# Fitting a minibinder to a Helicobacter glycosyltransferase

The surface covered on this Helicobacter glycosyltransferase consists of a strand with backbone groups free for pairing, flanked by helices bearing largely hydrophobic side chains. A 70-residue minibinder met it with a sheet and a helix.

Target sequence: MHTPPHLDPTPLATYTLCPNDVHGGLRVQGHFKQKSQDKPLVSVLMATLNSQEFLEQTLTSIFVQDYPHLEIIVIDGGSNDQTLETLKRHSDRIDYFLSQKDSGIAEAFNKGVRLALGDYINFQGDGDGYLNHKALSQALEGVKGDW

Starting binder: RRRRRRFFKFTFGVDDDDEIVPGDNEIYVVIVDDDDDPGRSQPIILVPADINPRVLRLFLRFLLSWLRRR

In silico complex, binder last:
Amino acid sequence: MHTPPHLDPTPLATYTLCPNDVHGGLRVQGHFKQKSQDKPLVSVLMATLNSQEFLEQTLTSIFVQDYPHLEIIVIDGGSNDQTLETLKRHSDRIDYFLSQKDSGIAEAFNKGVRLALGDYINFQGDGDGYLNHKALSQALEGVKGDW
Amino acid sequence: RRRRRRFFKFTFGVDDDDEIVPGDNEIYVVIVDDDDDPGRSQPIILVPADINPRVLRLFLRFLLSWLRRR
């Protein structure tokens, strides 16, 4: 039975795999990020499909963020290029990735929302990632400084 | 001292017909600048994880139409 997001507020730890699905990352190794009293946790939710040319660059833009309280969730739409190999190579830095055939980027983001443990979610499609290493800390400073 | 306006808070809700209306769900957009190229900037969208799921679903429809243009 499919549970709509508004009816199930408890995040999933991982997805159950069908044949040909692949998952990995820190959560499969038993490691989960935790919210803290002092600083919000940000879930960076990325959707990929045949992203071999730019995925490393996008991941690097996340890895170099000076804001450390983040988790990285990648939902791949069933790539058949080097995308999945790139995700596997970074299994010690990505919190969770899932590769599963889908019908489009909206399905990928809906899957990722079910997994997010953060106080905030930032959505990333295939592309440039973050402009510089201060992007998340500047964004959070703006949110905090208002109130 | 008045802060420079580089931060936008959008508040909205959803009615029975799934239309966006005024409400108390918040989404934040912060404009980040490139220190090396002041003409370059990037909007960073932060969605609180406790947002109403119906609001999120409608917002993602809007966001995805923009993301597909790169």
């Amino acid at each position: 039975m499919h549970t709509p997001p508004h009816l199930d507020p408890t995040p999933l730890a991982t997805y159950t795999l069908c044949p040909n699905d692949v998952h990995g990352g820190l959560r499969v190794q038993g490691h989960f990020k935790q919210k803290s009293q002092d600083k919000p946790l940000v879930s960076v939710l990325m959707a990929t499909l045949n992203s071999q040319e730019f995925l490393e660059q996008t991941l690097t833009s996340i890895f170099v963020q000076d804001y450390p309280h983040l988790e990285i969730i990648v939902i791949d739409g069933g790539s058949n290029d080097q995308t999945l190999e790139t995700l596997k190579r970074h299994s010690d830095r990505i919190d969770y990735f899932l590769s599963q055939k889908d019908s489009g980027i909206a399905e990928a983001f809906n899957k990722g929302v079910r997994l997010a443990l953060g106080d905030y979610i930032n959505f990333q499609g295939d592309g440039d990632g973050y402009l510089n290493h201060k992007a998340l800390s500047q964004a959070l400073e703006g949110v905090k400084g208002d109130w | 001292r008045r802060r420079r306006r580089r931060f936008f808070k959008f508040t909205f809700g959803v009615d029975d017909d799934d239309e966006i209306v005024p409400g108390d769900n918040e989404i934040y957009v912060v404009i980040v600048d490139d220190d090396d190229d002041p003409g370059r900037s990037q909007p960073i969208i932060l969605v609180p994880a406790d947002i109403n799921p119906r609001v999120l679903r409608l917002f993602l429809r809007f966001l995805l139409s923009w993301l597909r243009r790169r």

The binder's fourth strand made backbone hydrogen bonds along target D119, I121 and N122. Its sheet covered target Y120, Y130 and A139, while its helix lay against target F109 and F123.

All structures and binding changes here were computed, and none was checked by experiment. A script chose the replacements, applying each pair to the current lead, the best binder up to that point. Replacements always refer to binder residues.

## Design 1: Y28R and D33V

In the binder's third strand, Y28 rested on target Y120 and V143, and the D33 backbone hydrogen-bonded to target N132. The computed result for Y28R with D33V was weaker binding. Both new residues only grazed the target, and the hydrogen bond disappeared. Either loss may have mattered, and the starting binder remained the current lead.

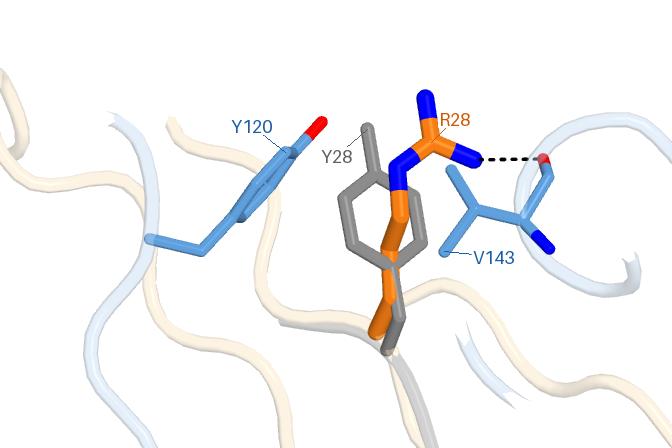
Y28R beside target Y120 and V143, with the old side chain gray, the new one orange and target residues blue. The close-ups each come from a single predicted structure, whose polar contacts are dashed; the text follows the consensus of the predictions, so the two can differ.

## Design 2: V30L and R70Y

Binder V30, in the third strand, touched target A139, while the terminal R70 brushed target D126. With V30L and R70Y, engagement was expected to suffer. Yet leucine added target Q138, and tyrosine reached a patch including target L49 and I105, hydrogen-bonding to D102. These richer contacts did not explain the decline.

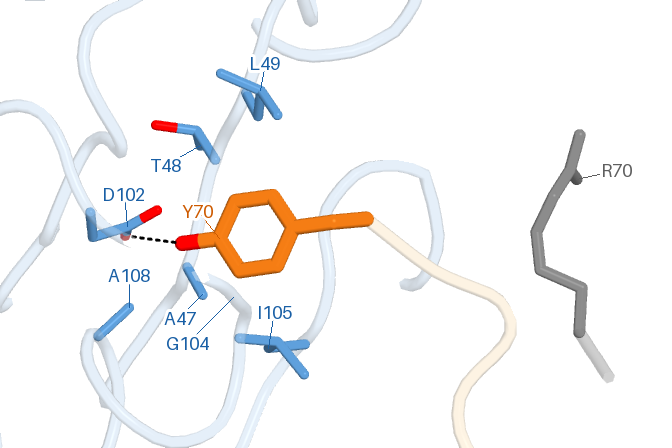
R70Y near target L49, D102 and I105, with the old binder laid onto the new pose.

## Design 3: Y28N and A49T

Binder Y28 covered target Y120 and V143, and loop residue A49 paired backbones with target D119. Compared with the current lead, Y28N with A49T was predicted to reduce affinity sharply. Threonine gained hydrogen bonds to target G118 and D119, but asparagine made no lasting contact and the binder shifted. Losing the broad aromatic ring may have unseated the sheet.

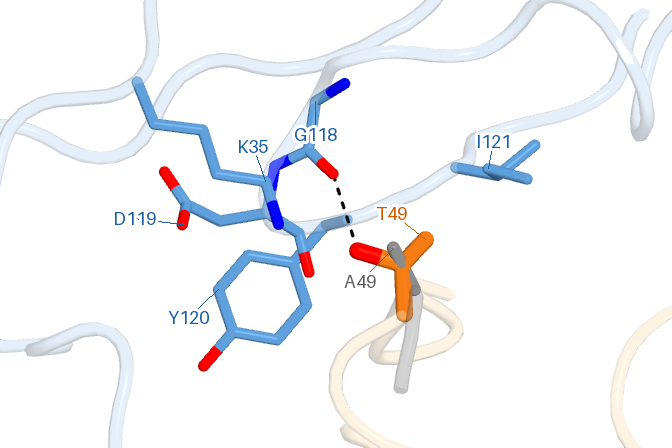
A49T beside target G118, D119, Y120 and I121.

## Design 4: R3I and I45P

Binder loop residue R3 had no regular partner, whereas the fourth strand's I45 hydrogen-bonded through its backbone to target N122. R3I and I45P made the modelled binding far weaker. That bond survived and I3 stayed free, though binder F7 lost target W147. Proline lacks an amide hydrogen and restricts the backbone, so it may have strained the strand.

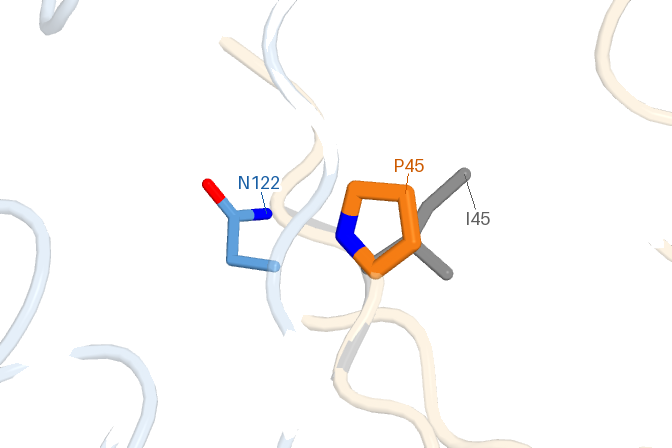
I45P beside target N122.

## Design 5: L46K and L56S

The binder's fourth strand set L46 among target Y120, A139 and L140, and its helix set L56 against target V113 and F123. Calculations for L46K with L56S gave much weaker binding. The binder could not be placed reliably, plausibly because charged and polar groups suited these greasy patches poorly.

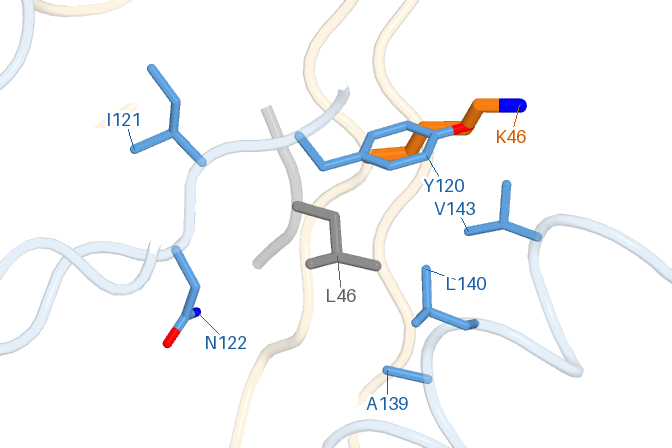
L46K, laid onto the earlier pose, among target Y120, A139 and L140.

## Design 6: F7S and V32T

Binder F7, in the first strand, touched target G142, V143, D146 and W147, while third-strand V32 met target A135 and Q138. With F7S and V32T, engagement was expected to hold about steady. Serine hydrogen-bonded to the target's G142 backbone, perhaps offsetting the lost ring, and threonine, shaped like valine, kept Q138. Neither was carried forward.

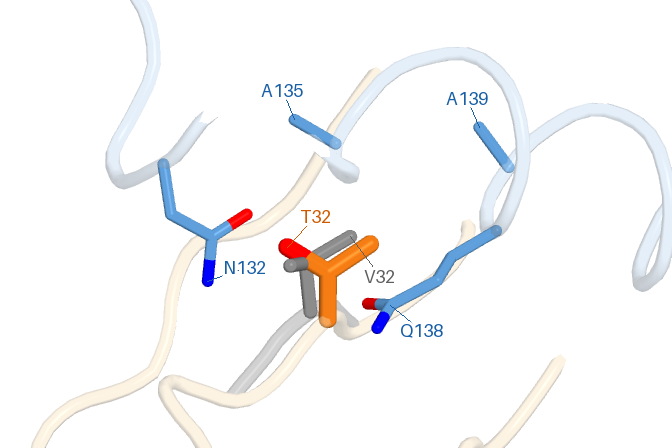
V32T near target A135 and Q138.

## Design 7: Q42V and L64W

Binder Q42, in the fourth strand, hydrogen-bonded to the target backbone at G129 and L131. Helix residue L64 contacted target I105, A106 and F109. Q42V with L64W was predicted to lower affinity greatly. Valine's side chain could not make those bonds, and tryptophan lost F109, suggesting a cost in polar anchoring, helix fit or both.

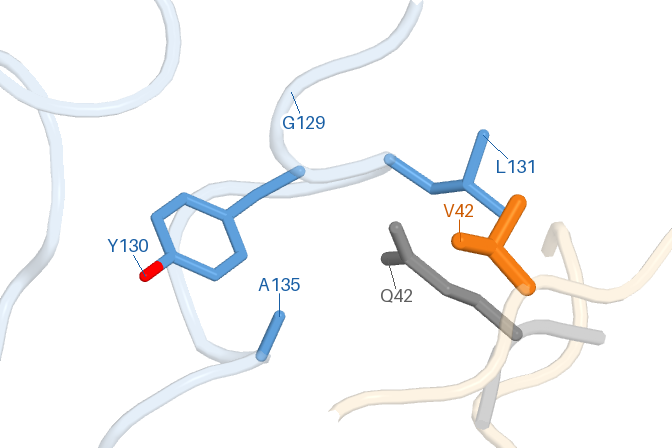
Q42V beside target G129, Y130 and L131.

## Design 8: V30T and I44V

Binder V30 and the fourth strand's I44 both touched target A139, with I44 also meeting target Y130. V30T and I44V made the binder stronger in the prediction. Both kept their partners, so the contacts offered no clear explanation, although a smaller residue at 44 may have let the sheet settle more comfortably. This design became the current lead.

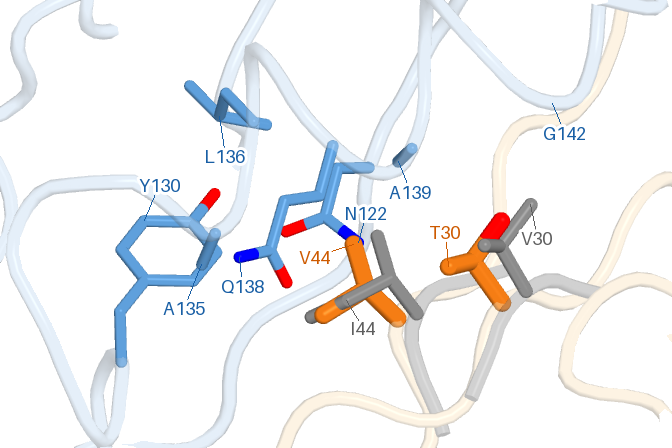
I44V and V30T near target Y130 and A139.

## Design 9: L46W and R70L

Binder L46 sat among target Y120, A139 and L140. In the current lead, R70 touched target T48, L49 and I105 and formed a salt bridge with D102. Computed binding for L46W with R70L was far weaker. No dependable pose emerged. Tryptophan may have been too large for the recess, and leucine could not supply a salt bridge.

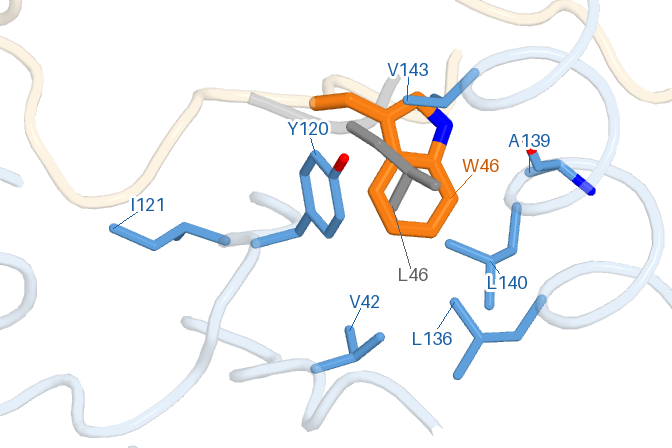
L46W among target Y120, A139 and L140.

## Design 10: F7H and L67M

Binder F7 now lay on target G142 and V143, and helix residue L67 on target F109. With F7H and L67M, predicted engagement was essentially preserved. Histidine met target E141, G142 and W147, while methionine traded F109 for target G125. These exchanges apparently balanced, and the current lead stayed.

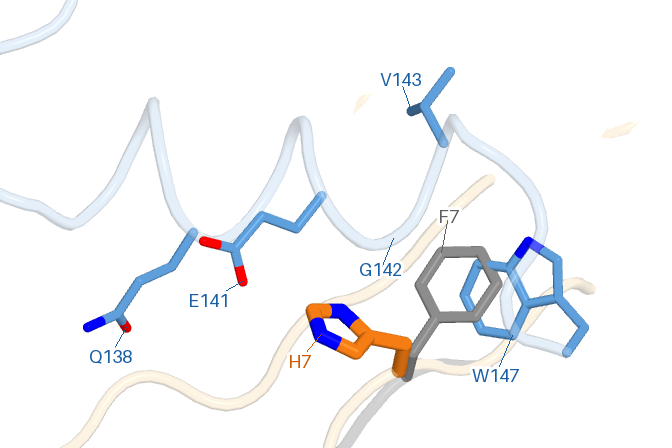
F7H near target E141, G142 and W147.

## Design 11: F7H and L64I

Binder F7 again started on target G142 and V143, while L64 touched target I105 and A106. Against the current lead, F7H with L64I was predicted to enhance affinity. Histidine met target E141 and G142, isoleucine added target F109, and binder R70 gained a salt bridge to target D128. Since F7H had brought no gain alongside L67M, improved helix packing seemed plausible, though neither replacement was tested alone. Both were carried forward.

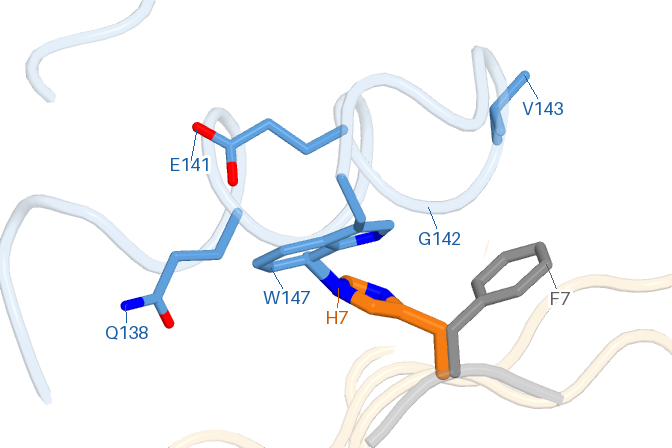
F7H beside target E141, G142 and V143.

## Design 12: R5P and V32F

Binder loop residue R5 had no stable contact, and V32 touched target A135. R5P and V32F weakened the modelled binding. Both reached target Q138, and phenylalanine added target L131, but binder D33 and Q42 lost hydrogen bonds to target N132 and G129, respectively. The bulky ring may have pried its neighbours away.

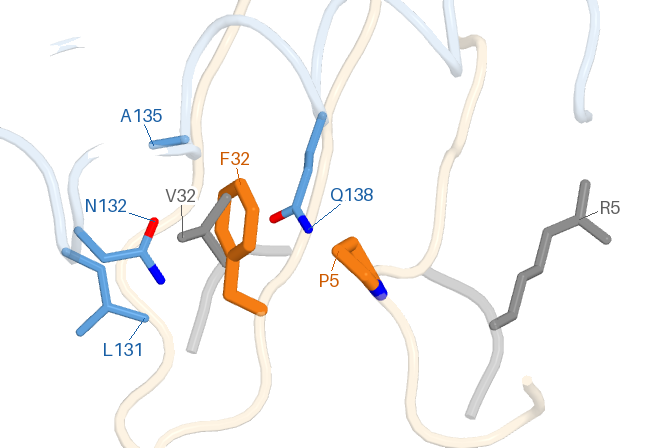
V32F and R5P near target L131, A135 and Q138.

## Design 13: K9P and I45A

Binder K9, in the first strand, had no lasting target partner, while I45 made its backbone bond to target N122. The calculation for K9P with I45A gave weaker binding. Contacts were unchanged and did not explain it. Proline and alanine both favor strands less than the residues they replaced, so the sheet may have suffered.

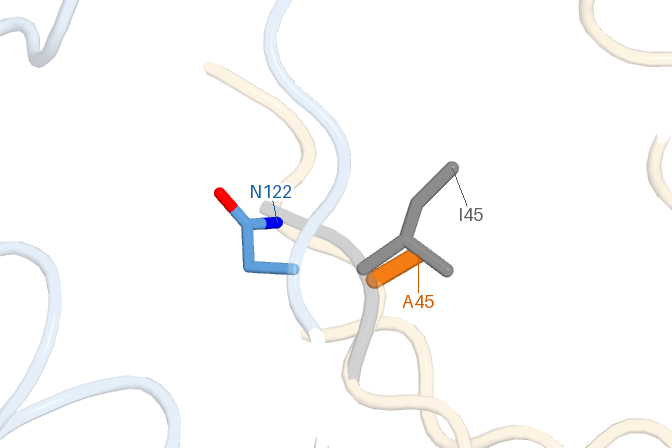
I45A beside target N122.

## Design 14: R3I and K9P

Neither R3 nor K9 of the binder touched the target consistently. With R3I and K9P, engagement was expected to be impaired. Isoleucine skimmed target G142 and W147, while binder H7 lost G142 and binder L56 lost target F123. This second decline involving K9P hinted that proline disturbed the fold.

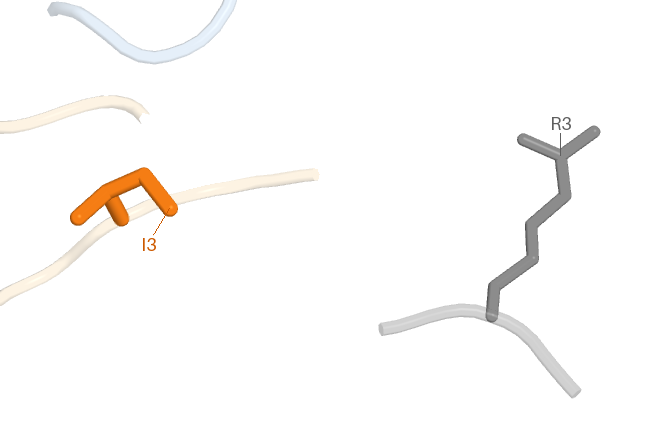
R3I, with the old binder laid onto the new pose and no target residue close enough to draw.

## Design 15: S41T and L67M

Binder S41, in the fourth strand, grazed target L131, and L67 rested on target F109. S41T with L67M was predicted to roughly preserve affinity. Threonine remained peripheral, while methionine kept F109 and added target F123 and G125. Its flexibility may have offset the extra packing. The current lead was retained.

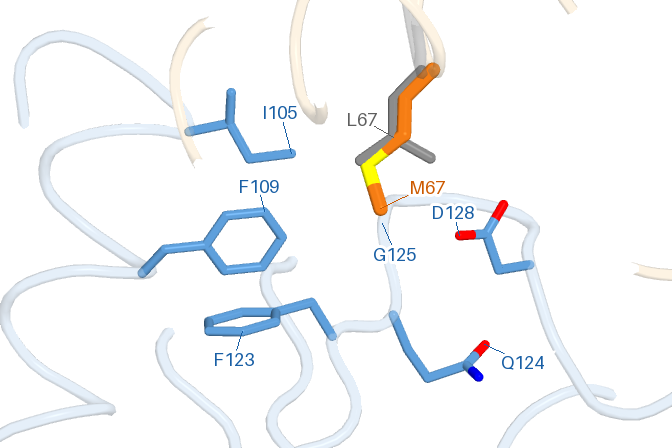
L67M near target F109, F123 and G125.

## Design 16: F8R and L67M

Binder F8, in the first strand, lacked a steady partner, while L67 touched target F109. F8R and L67M left the modelled binding about as strong as before. Arginine only brushed target W147, and methionine met target F109 and G125, again seeming an adequate substitute for leucine. Neither was kept.

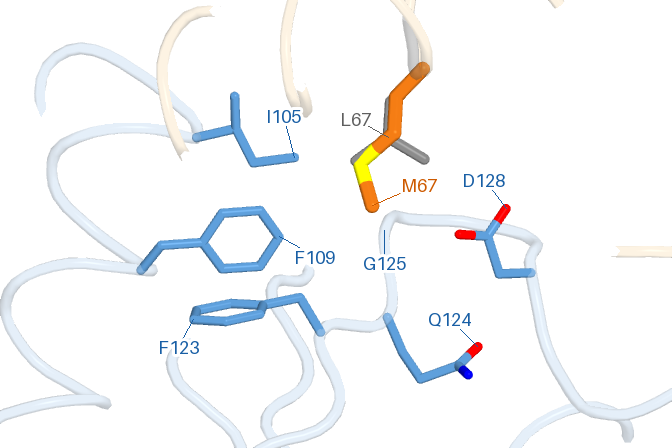
L67M beside target F109 and G125.

## Design 17: T30S and L56E

Binder T30 contacted target Q138 and A139, and L56 covered target V113 and F123. Computed binding for T30S with L56E was much weaker. Serine hydrogen-bonded to the A139 backbone but lost Q138, and glutamate lost F123. Burying a charge against hydrophobic residues was a likely penalty, consistent with the earlier pair containing L56S.

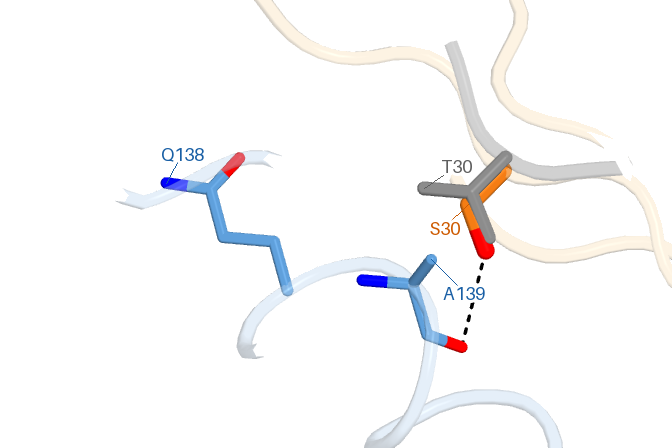
T30S beside target Q138 and A139.

## Design 18: A49I and I64R

Binder A49 paired with target D119, while I64 lay against target I105, A106 and F109. With A49I and I64R, engagement was expected to weaken. I49 kept the backbone bond and added target A116 and I121, but R64 found no stable contact, and binder R70 lost its salt bridge. Uncovering the hydrophobic patch probably outweighed any gain.

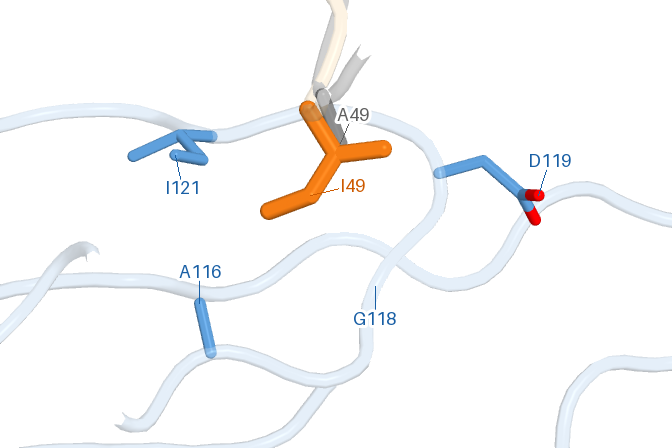
A49I near target A116, D119 and I121.

## The resulting binder

Design 11 was the best overall, carrying F7H, V30T, I44V and L64I. Its predicted binding was far better than the starting binder's, and its interface was modelled with confidence.

Final sequence: RRRRRRHFKFTFGVDDDDEIVPGDNEIYVTIVDDDDDPGRSQPVILVPADINPRVLRLFLRFLISWLRRR

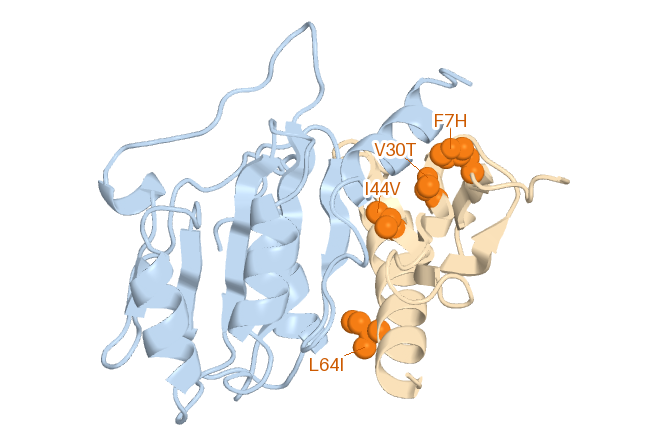
The final complex, with the target pale blue, the binder pale orange and the side chains changed from the start as orange spheres.

## What this target wants

The predictions favored a binder whose backbone at 45, 47 and 49 hydrogen-bonded along the target's exposed strand, with glutamine at 42 bonding to the target backbone at G129 and L131. Around these anchors they favored an aromatic residue at binder 28 against target Y120, and leucine at 46 beside target A139 and L140. On the binder's helix, L56, L60, L63 and I64 supplied medium-sized hydrophobic side chains for the surface around target F109 and F123.

Compact, branched residues suited binder positions 30, 32 and 44, facing the target helix around A135 and A139. Position 7 appeared permissive, and 67 accepted leucine or methionine.

Because replacements came in pairs, individual preferences remain inferences. Still, the predictions argued against proline in the binder's strands, polar or charged residues at 46, 56 and 64, and bulky rings at 32, 46 and 64. Added contacts often brought no predicted gain, especially when existing hydrogen bonds or hydrophobic packing were lost.